Client: My target is a bacterial response regulator receiver domain-containing protein: MSELNFVLYVEDDPDIQMVAQMALEVVGGLALRACSSGREAVDAAQACQPDLILLDVMMPDMDGPTTLAALRQLPGTANTPVIFMTAKVQAAEVAHYKTLGAIGVIAKPFDPMQLAQQVRQLWQEAGL

The starting design is this nanobody: QLQLVESGGGLVQAGGSMRLSCAASRNDNIFFMGWHRQAPGKQRELVAKILEDILFYADSVKGRFTISRDNTKNTVYLQMNSLKVEDTAVYYCAAYSMDELELYWGQGTQVTVSS

A model of the two together, with the target as the first chain:
């Protein structure tokens, strides 16, 4: 079972990104590479090998599903587990993201004291 | 609804000191409080933030600025020492409310450092 230590986090809203970064790094003890766009995430993934991708769905120009498709074409992230973050967490939406290969979905807005535990729980449930 | 009120800004000579305060209008459960600044023509940048007892500072202010917080009043302070002309900016208070899961910003206070 691999350890969860290093997360590639993709979020275009700088305020949400700052809060999530504190929640994951400071509260959760995870190492983080934060990216502000899908393009930035693809570029960063060429230089790092994250254990998990935490990926916002709604982003301008390059949304979460599109970003994931691009990351799947890179050898370092082709098989990296992904969790989507979205305001839309109805059962049909969650099922859709799982058909795209996500191990789970986290609702926005999130509790910054619980975010890292939510991520670790989905990681564990996926048998990783 | 949550309002952040900054005070303490103004004009100061280089090498001088100034203390900023920011008070929240409600007694929310606050995840963190902090200070950002924006100089003319530049992007807003982090200055300092505090999460419980954990302090974060921009490299440009380490050793000169000290952030502190009074949790009983949801008030954050920024003590600015050894001020430089490049510290001139509008300083904005930020706080993240756990009660609303939302980040709030103050209206800003001007700090001007003259040589």
């Amino acid at each position: 079972m691999s350890e969860l230590n290093f997360v590639l986090y993709v979020e275009d809203d700088p305020d949400i990104q700052m809060v999530a970064q504190m929640a994951l790094e400071v509260v959760g003890g995870l190492a983080l590479r934060a990216c502000s766009s899908g393009r930035e995430a693809v570029d960063a993934a060429q230089a790092c090998q994250p254990d998990l991708i935490l990926l916002d769905v709604m982003m301008p120009d390059m949304d979460g599903p599109t970003t994931l498709a691009a990351l799947r074409q890179l050898p370092g992230t082709a098989n990296t587990p992904v969790i989507f973050m979205t305001a839309k967490v109805q059962a049909a939406e969650v099922a859709h993201y799982k058909t795209l290969g996500a191990i789970g979905v986290i609702a926005k807005p999130f509790d910054p004291m619980q975010l890292a535990q939510q991520v670790r729980q989905l990681w564990q449930e996926a048998g990783l | 609804q949550l309002q952040l009120v900054e005070s303490g800004g103004g004009l100061v000579q280089a090498g001088g000191s100034m203390r900023l305060s920011c008070a929240a209008s409600r007694n929310d459960n606050i995840f963190f409080m902090g200070w950002h600044r924006q100089a003319p023509g530049k992007q807003r940048e982090l200055v300092a933030k505090i999460l419980e007892d954990i302090l974060f500072y921009a490299d440009s202010v380490k050793g000169r600025f000290t952030i502190s917080r009074d949790n009983t009043k949801n008030t954050v302070y920024l003590q600015m020492n050894s001020l430089k002309v490049e510290d001139t900016a509008v300083y904005y208070c930020a706080a993240y409310s756990m009660d609303e899961l939302e980040l709030y910003w103050g209206q800003g206070t001007q700090v001007t450092v003259s040589s």

How does it sit?

Consultant: All structures and binding effects here are computed, not measured. Numbering runs sequentially along each chain, without an antibody scheme. The nanobody covers a largely hydrophobic target surface, helical from Asp15 to Val27 and a loop from Pro109 to Met113.

The binder's Phe31, in CDR1, spans both parts. Its Phe32, Lys49, Leu51 and Phe56 gather around target Met22, while CDR3 residues Tyr96, Met98 and Leu101 meet the loop. Binder Leu103 lies against target Asp15 and Met18, and framework Trp105 hydrogen-bonds to that aspartate.

Client: What happens with isoleucine 54 to lysine and methionine 98 to leucine in the binder?

Consultant: A predicted gain, and this mutant becomes the working design. In CDR2, position 54 still only grazes target Val26. Leu98 keeps methionine's contacts with target Pro112 and Met113 using a less flexible side chain, and binder Leu51 now reaches target Val26. Either mutation could be responsible.

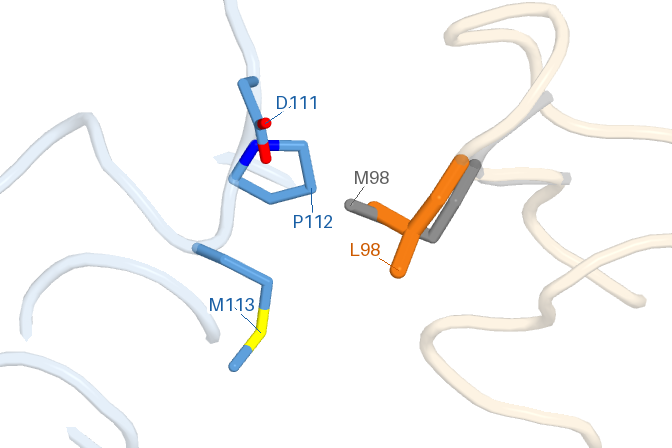
Methionine 98 to leucine, with the old side chain gray, the new one orange, and target Asp111, Pro112 and Met113 blue. Each close-up shows one of several predicted models, with close polar atoms joined by dashes; the description keeps to bonds found in a majority of the models.

Client: And leucine 51 to aspartate with glutamate 52 to arginine?

Consultant: That ranks far worse, with no reliable placement on the target. In CDR2, Leu51 covers target Met22 and Val26, while Glu52 skims target Met113. Putting a charge against that nonpolar patch is probably costly, though the arginine may contribute.

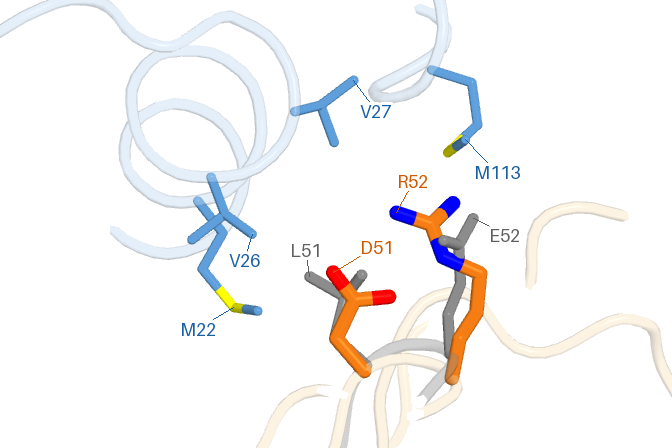
Leucine 51 to aspartate and glutamate 52 to arginine, by target Met22, Val26 and Met113.

Client: What about glutamate 52 to glycine?

Consultant: It is predicted to bind more tightly, so Gly52 joins the working design. Glutamate's faint touch on target Met113 goes, and glycine makes no lasting contact. The contacts don't explain the gain, although glycine may let CDR2 bend more comfortably.

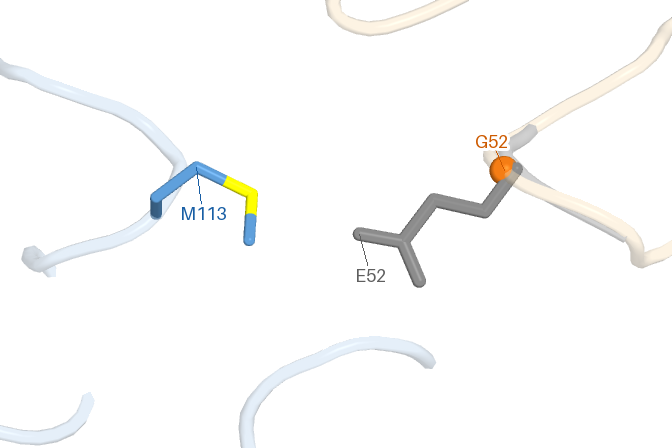
Glutamate 52 to glycine, near target Met113.

Client: How does leucine 103 to histidine fare?

Consultant: It brings a large predicted loss. This CDR3 leucine touches target Asp15 and Met18, whereas the more polar histidine keeps only Asp15. Hydrogen bonds also vanish, from binder Trp105 to target Asp15 and from binder Tyr96 to the target's Phe110 backbone, suggesting that the disturbance spreads.

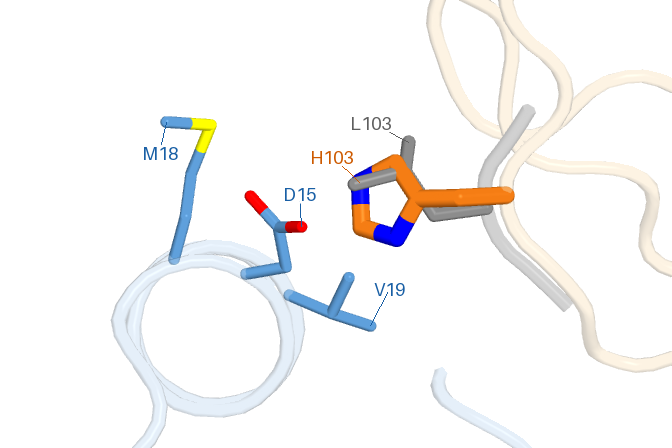
Leucine 103 to histidine, beside target Asp15, Met18 and Val19.

Client: Phenylalanine 56 to isoleucine, together with leucine 103 to aspartate?

Consultant: The pair is much less likely to bind, by the model. In CDR2, position 56 shifts from target Val26 to Met22. Asp103 replaces leucine's packing with a negative charge beside target Asp15, a likely repulsion. Binder Arg44 gains a salt bridge to Asp15, but the binder's Tyr96 and Trp105 again lose their hydrogen bonds.

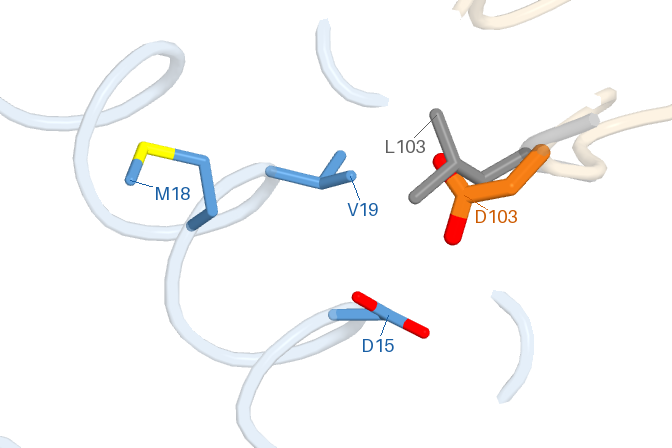
Leucine 103 to aspartate, with target Asp15, Met18 and Val19.

Client: What of leucine 98 to isoleucine plus leucine 103 to phenylalanine?

Consultant: Expect sharply reduced affinity. Ile98, which branches closer to the backbone, keeps target Met113 but loses Pro112. Phe103 retains target Asp15 and Met18 and adds Val19, yet its ring may be too bulky. This mutant alone cannot separate the two effects.

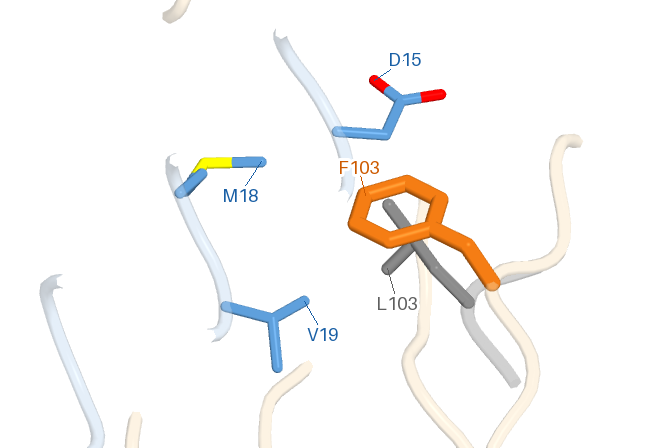
Leucine 103 to phenylalanine, near target Asp15, Met18 and Val19.

Client: How about lysine 54 to arginine?

Consultant: The ranking is essentially unchanged, so Lys54 stays. Where lysine only brushes target Val26, arginine rests against it and hydrogen-bonds to its backbone. Meanwhile binder Tyr96 loses its bond to target Phe110, which may cancel the benefit.

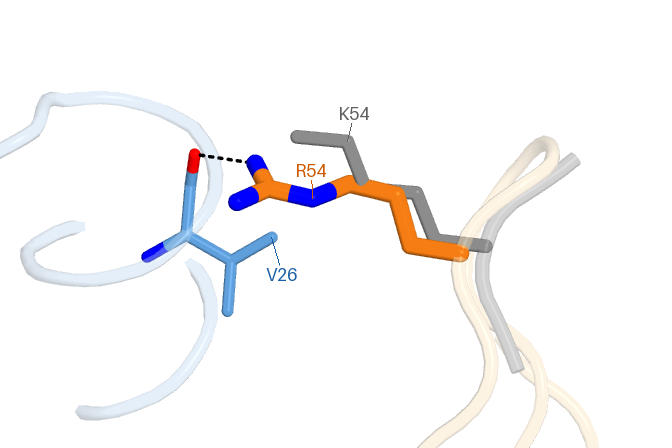
Lysine 54 to arginine, beside target Val26.

Client: And phenylalanine 31 to valine with lysine 49 to leucine?

Consultant: This mutant is predicted to bind far more weakly, and its position on the target is uncertain. Phe31 normally nestles among target Val19, Met22, Val27, Pro112 and Met113, a span valine is probably too short to cover. Replacing CDR2's Lys49, which leans on target Met22, could also matter.

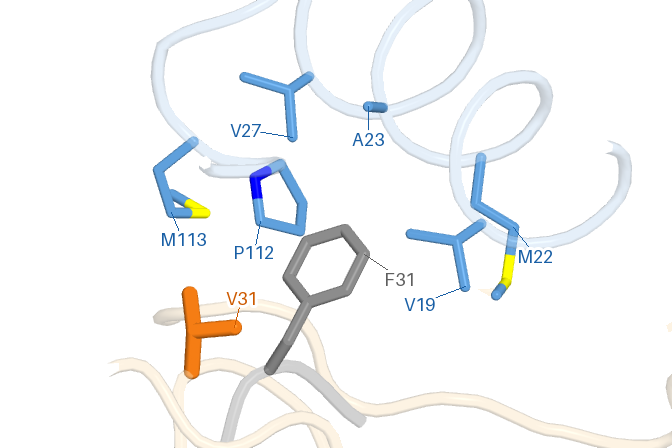
Phenylalanine 31 to valine, among target Val19, Met22, Val27, Pro112 and Met113.

Client: What does leucine 103 to phenylalanine do alone?

Consultant: It ranks far worse, even with Leu98 intact. The ring again adds target Val19 to leucine's contacts with Asp15 and Met18, and binder Phe32 picks up target Met18. Those additions don't account for the loss. I infer that this position needs leucine's shape as well as its hydrophobicity.

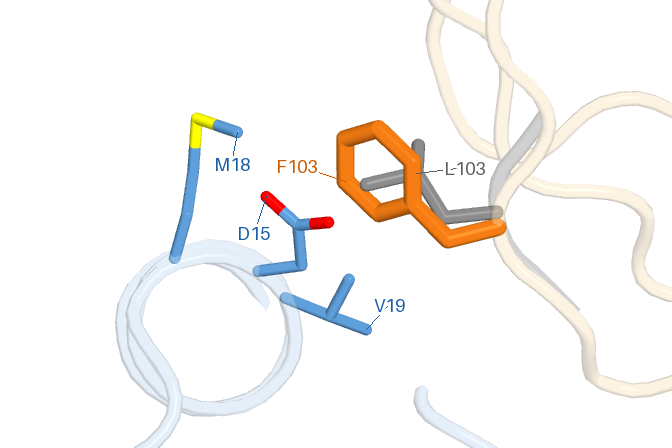
Leucine 103 to phenylalanine, alongside target Asp15, Met18 and Val19.

Client: Phenylalanine 31 to arginine and phenylalanine 32 to tyrosine?

Consultant: A large predicted loss, leaving no trustworthy bound structure. Arginine would bring charge into the nonpolar patch that Phe31 occupies, and tyrosine would add a hydroxyl to the ring touching target Met22. Either CDR1 mutation could make burial harder.

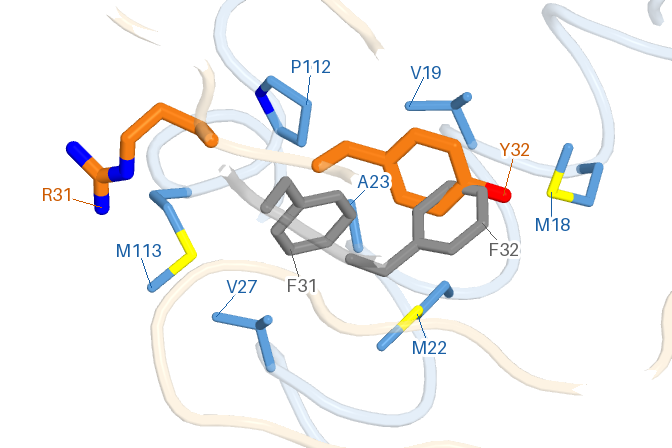
Phenylalanine 31 to arginine and phenylalanine 32 to tyrosine, with target Met18, Val19, Met22 and Pro112.

Client: What comes of asparagine 29 to arginine with glutamate 102 to lysine?

Consultant: They are expected to enhance affinity, and both enter the working design. Neither position, in CDR1 and CDR3 respectively, touches the target consistently before or after, though binder Trp105 gains contact with target Met18. The added positive charge might suit a site containing Asp15 and Asp111, but no direct contact shows this.

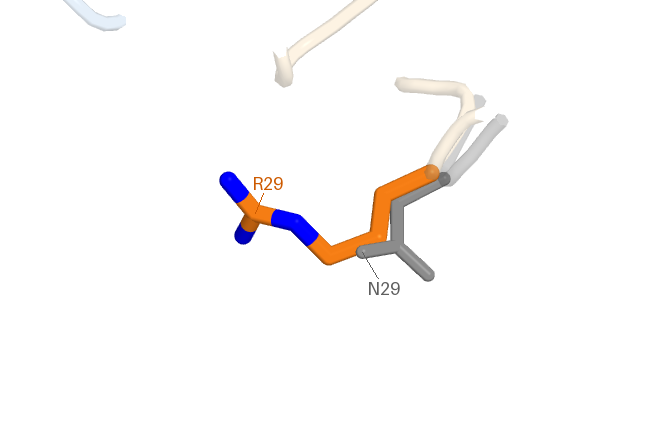
Asparagine 29 to arginine, with no target residue close enough to draw.

Client: And phenylalanine 32 to methionine plus leucine 101 to valine?

Consultant: Binding becomes much less likely, by the model. Position 32 trades target Met22 for Met18, which binder Trp105 no longer touches. Leu101 lies along target Pro109, Phe110 and Asp111, but the shorter valine hardly reaches them. Packing plausibly suffers on both helix and loop.

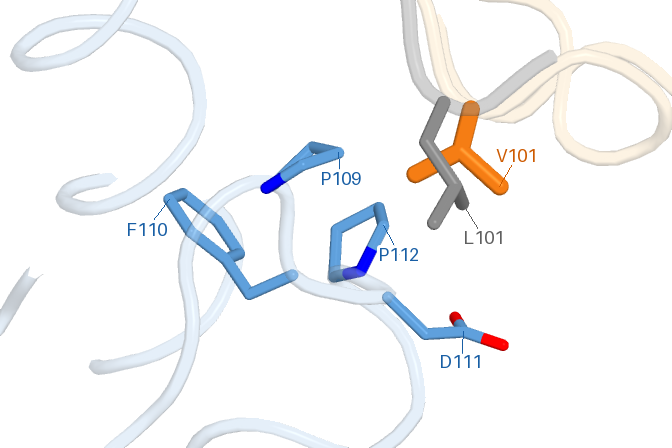
Leucine 101 to valine, by target Pro109, Phe110 and Asp111.

Client: How do phenylalanine 31 to tyrosine and tyrosine 96 to leucine compare?

Consultant: They rank far worse, and the model cannot settle on a binding arrangement. Tyr31 would bring a hydroxyl into hydrophobic surroundings. Leu96 would give up the ring against target Val19 and Pro112, along with the hydrogen bond to Phe110's backbone. Both are plausible causes.

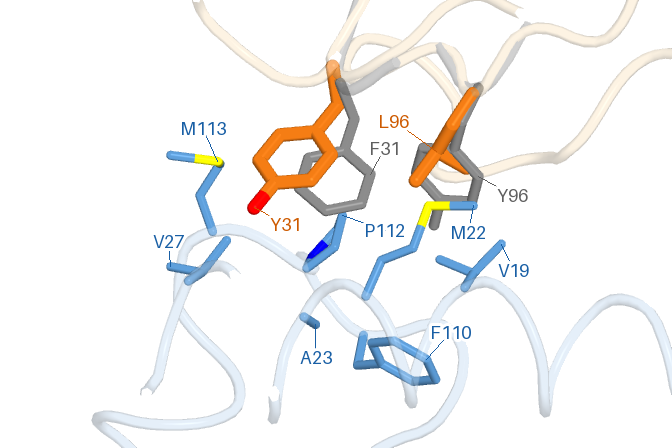
Phenylalanine 31 to tyrosine and tyrosine 96 to leucine, overlaid on the working design's pose, with target Val19, Met22, Phe110 and Pro112.

Client: What about phenylalanine 31 to isoleucine?

Consultant: Predicted binding is far weaker, with no dependable pose. In the working design, Phe31 touches target Val19, Met22, Ala23, Val27, Pro112 and Met113. Isoleucine is hydrophobic too, so this single mutation suggests that bridging helix and loop takes the broad, flat ring.

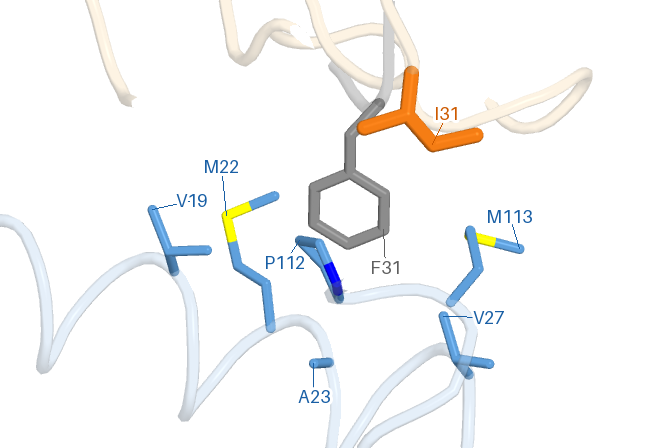
Phenylalanine 31 to isoleucine, among target Val19, Met22, Ala23, Val27, Pro112 and Met113.

Client: Lysine 54 to isoleucine, with leucine 101 to arginine?

Consultant: That is a predicted loss. Position 54 stays at the fringe of target Val26. Arg101 keeps leucine's contacts with target Pro109, Phe110 and Asp111 and adds a hydrogen bond to Pro109's backbone. Partly burying its charge may cost more than that bond returns, or losing Lys54 may be responsible.

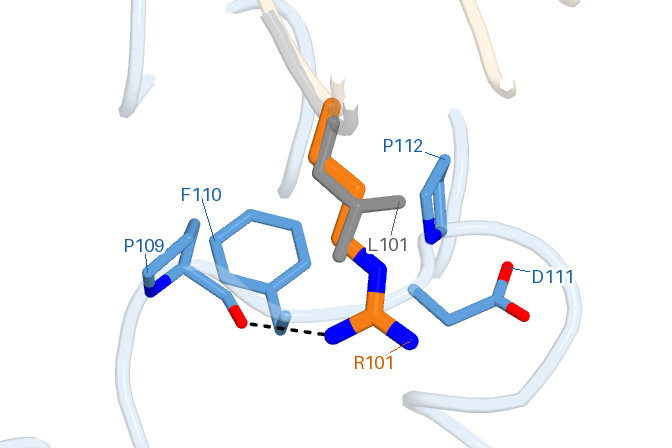
Leucine 101 to arginine, beside target Pro109, Phe110 and Asp111.

Client: How does leucine 51 to phenylalanine do?

Consultant: It ranks about level, so the working design keeps leucine. The ring holds target Met22 and Val26 and extends to Val27 and Met113, while target Met18 gains binder Phe32 and loses binder Trp105. There seems to be room for a larger hydrophobic side chain, without any clear reward.

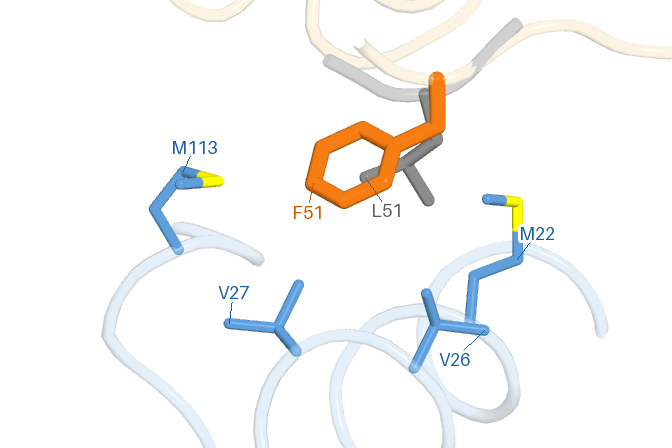
Leucine 51 to phenylalanine, with target Met22, Val26, Val27 and Met113.

Client: And tyrosine 96 to tryptophan?

Consultant: That is expected to reduce affinity greatly. Tryptophan still meets target Val19 and Pro112 but lacks tyrosine's hydrogen bond to the Phe110 backbone. Binder Trp105 also loses its bond to target Asp15 and its contact with Met18, so the larger ring may unsettle nearby packing.

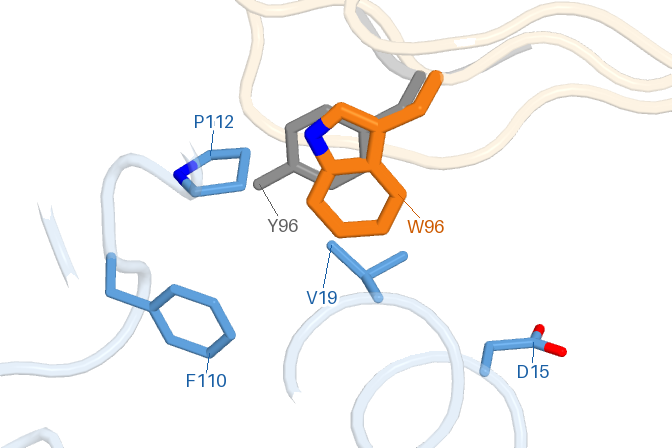
Tyrosine 96 to tryptophan, near target Asp15, Val19, Phe110 and Pro112.

Client: What about phenylalanine 32 to histidine with lysine 49 to tryptophan?

Consultant: The mutant ranks far worse. Position 32 leaves target Met22 for Met113, Trp49 touches Met22 as lysine does, and binder Trp105 loses target Met18. A more polar ring and a bulkier neighbor may fit poorly around Met22, but their shares are unresolved.

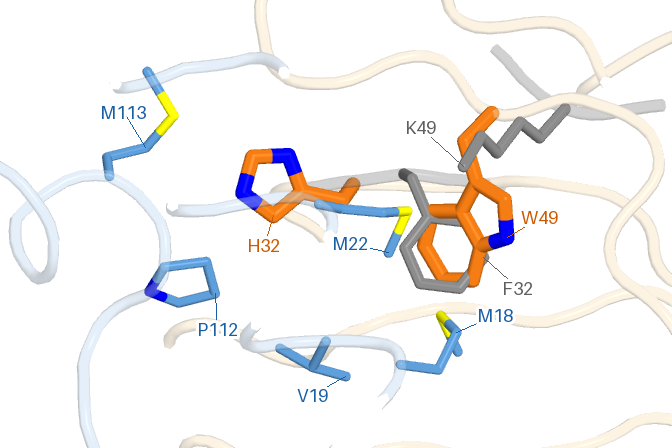
Phenylalanine 32 to histidine and lysine 49 to tryptophan, by target Met18, Met22 and Met113.

Client: Which design ranks best overall?

Consultant: The working design carrying Arg29, Gly52, Lys54, Leu98 and Lys102. It ranks far better than the start, and its interface is predicted with confidence. Its sequence is: QLQLVESGGGLVQAGGSMRLSCAASRNDRIFFMGWHRQAPGKQRELVAKILGDKLFYADSVKGRFTISRDNTKNTVYLQMNSLKVEDTAVYYCAAYSLDELKLYWGQGTQVTVSS

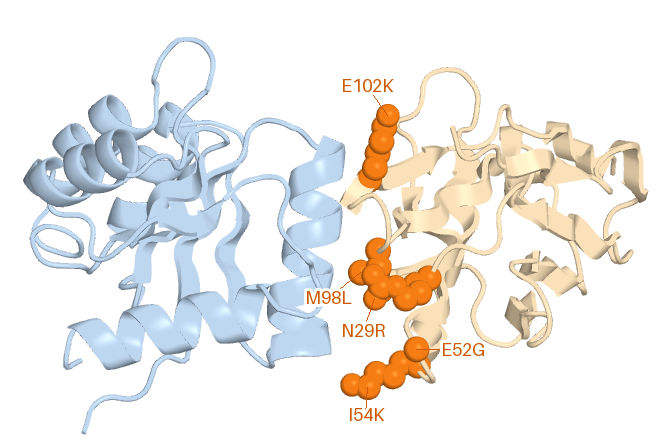
The whole final complex, target pale blue and binder pale orange, with side chains that differ from the start as orange spheres.

Client: So what does this target want from a binder?

Consultant: The predictions favor closely fitted hydrophobic side chains across its helical face and loop. On the binder, that means Phe31 bridging the two, Phe32 and Lys49 against target Met22, leucine or phenylalanine at 51, and leucines at 98, 101 and 103. They also favor keeping the hydrogen bonds from binder Tyr96 to the target's Phe110 backbone and from binder Trp105 to target Asp15. The evidence is clearest at binder positions 31, 96 and 103, where single mutations bring large predicted losses.

Around the binder's rim, the predictions favor glycine at 52 and, less certainly, more positive charge. They argue against charge in the hydrophobic center, an acid beside target Asp15, smaller side chains at binder position 31 and possibly 101, and bulkier ones at 96 or 103, even when the extra bulk touches more of the target.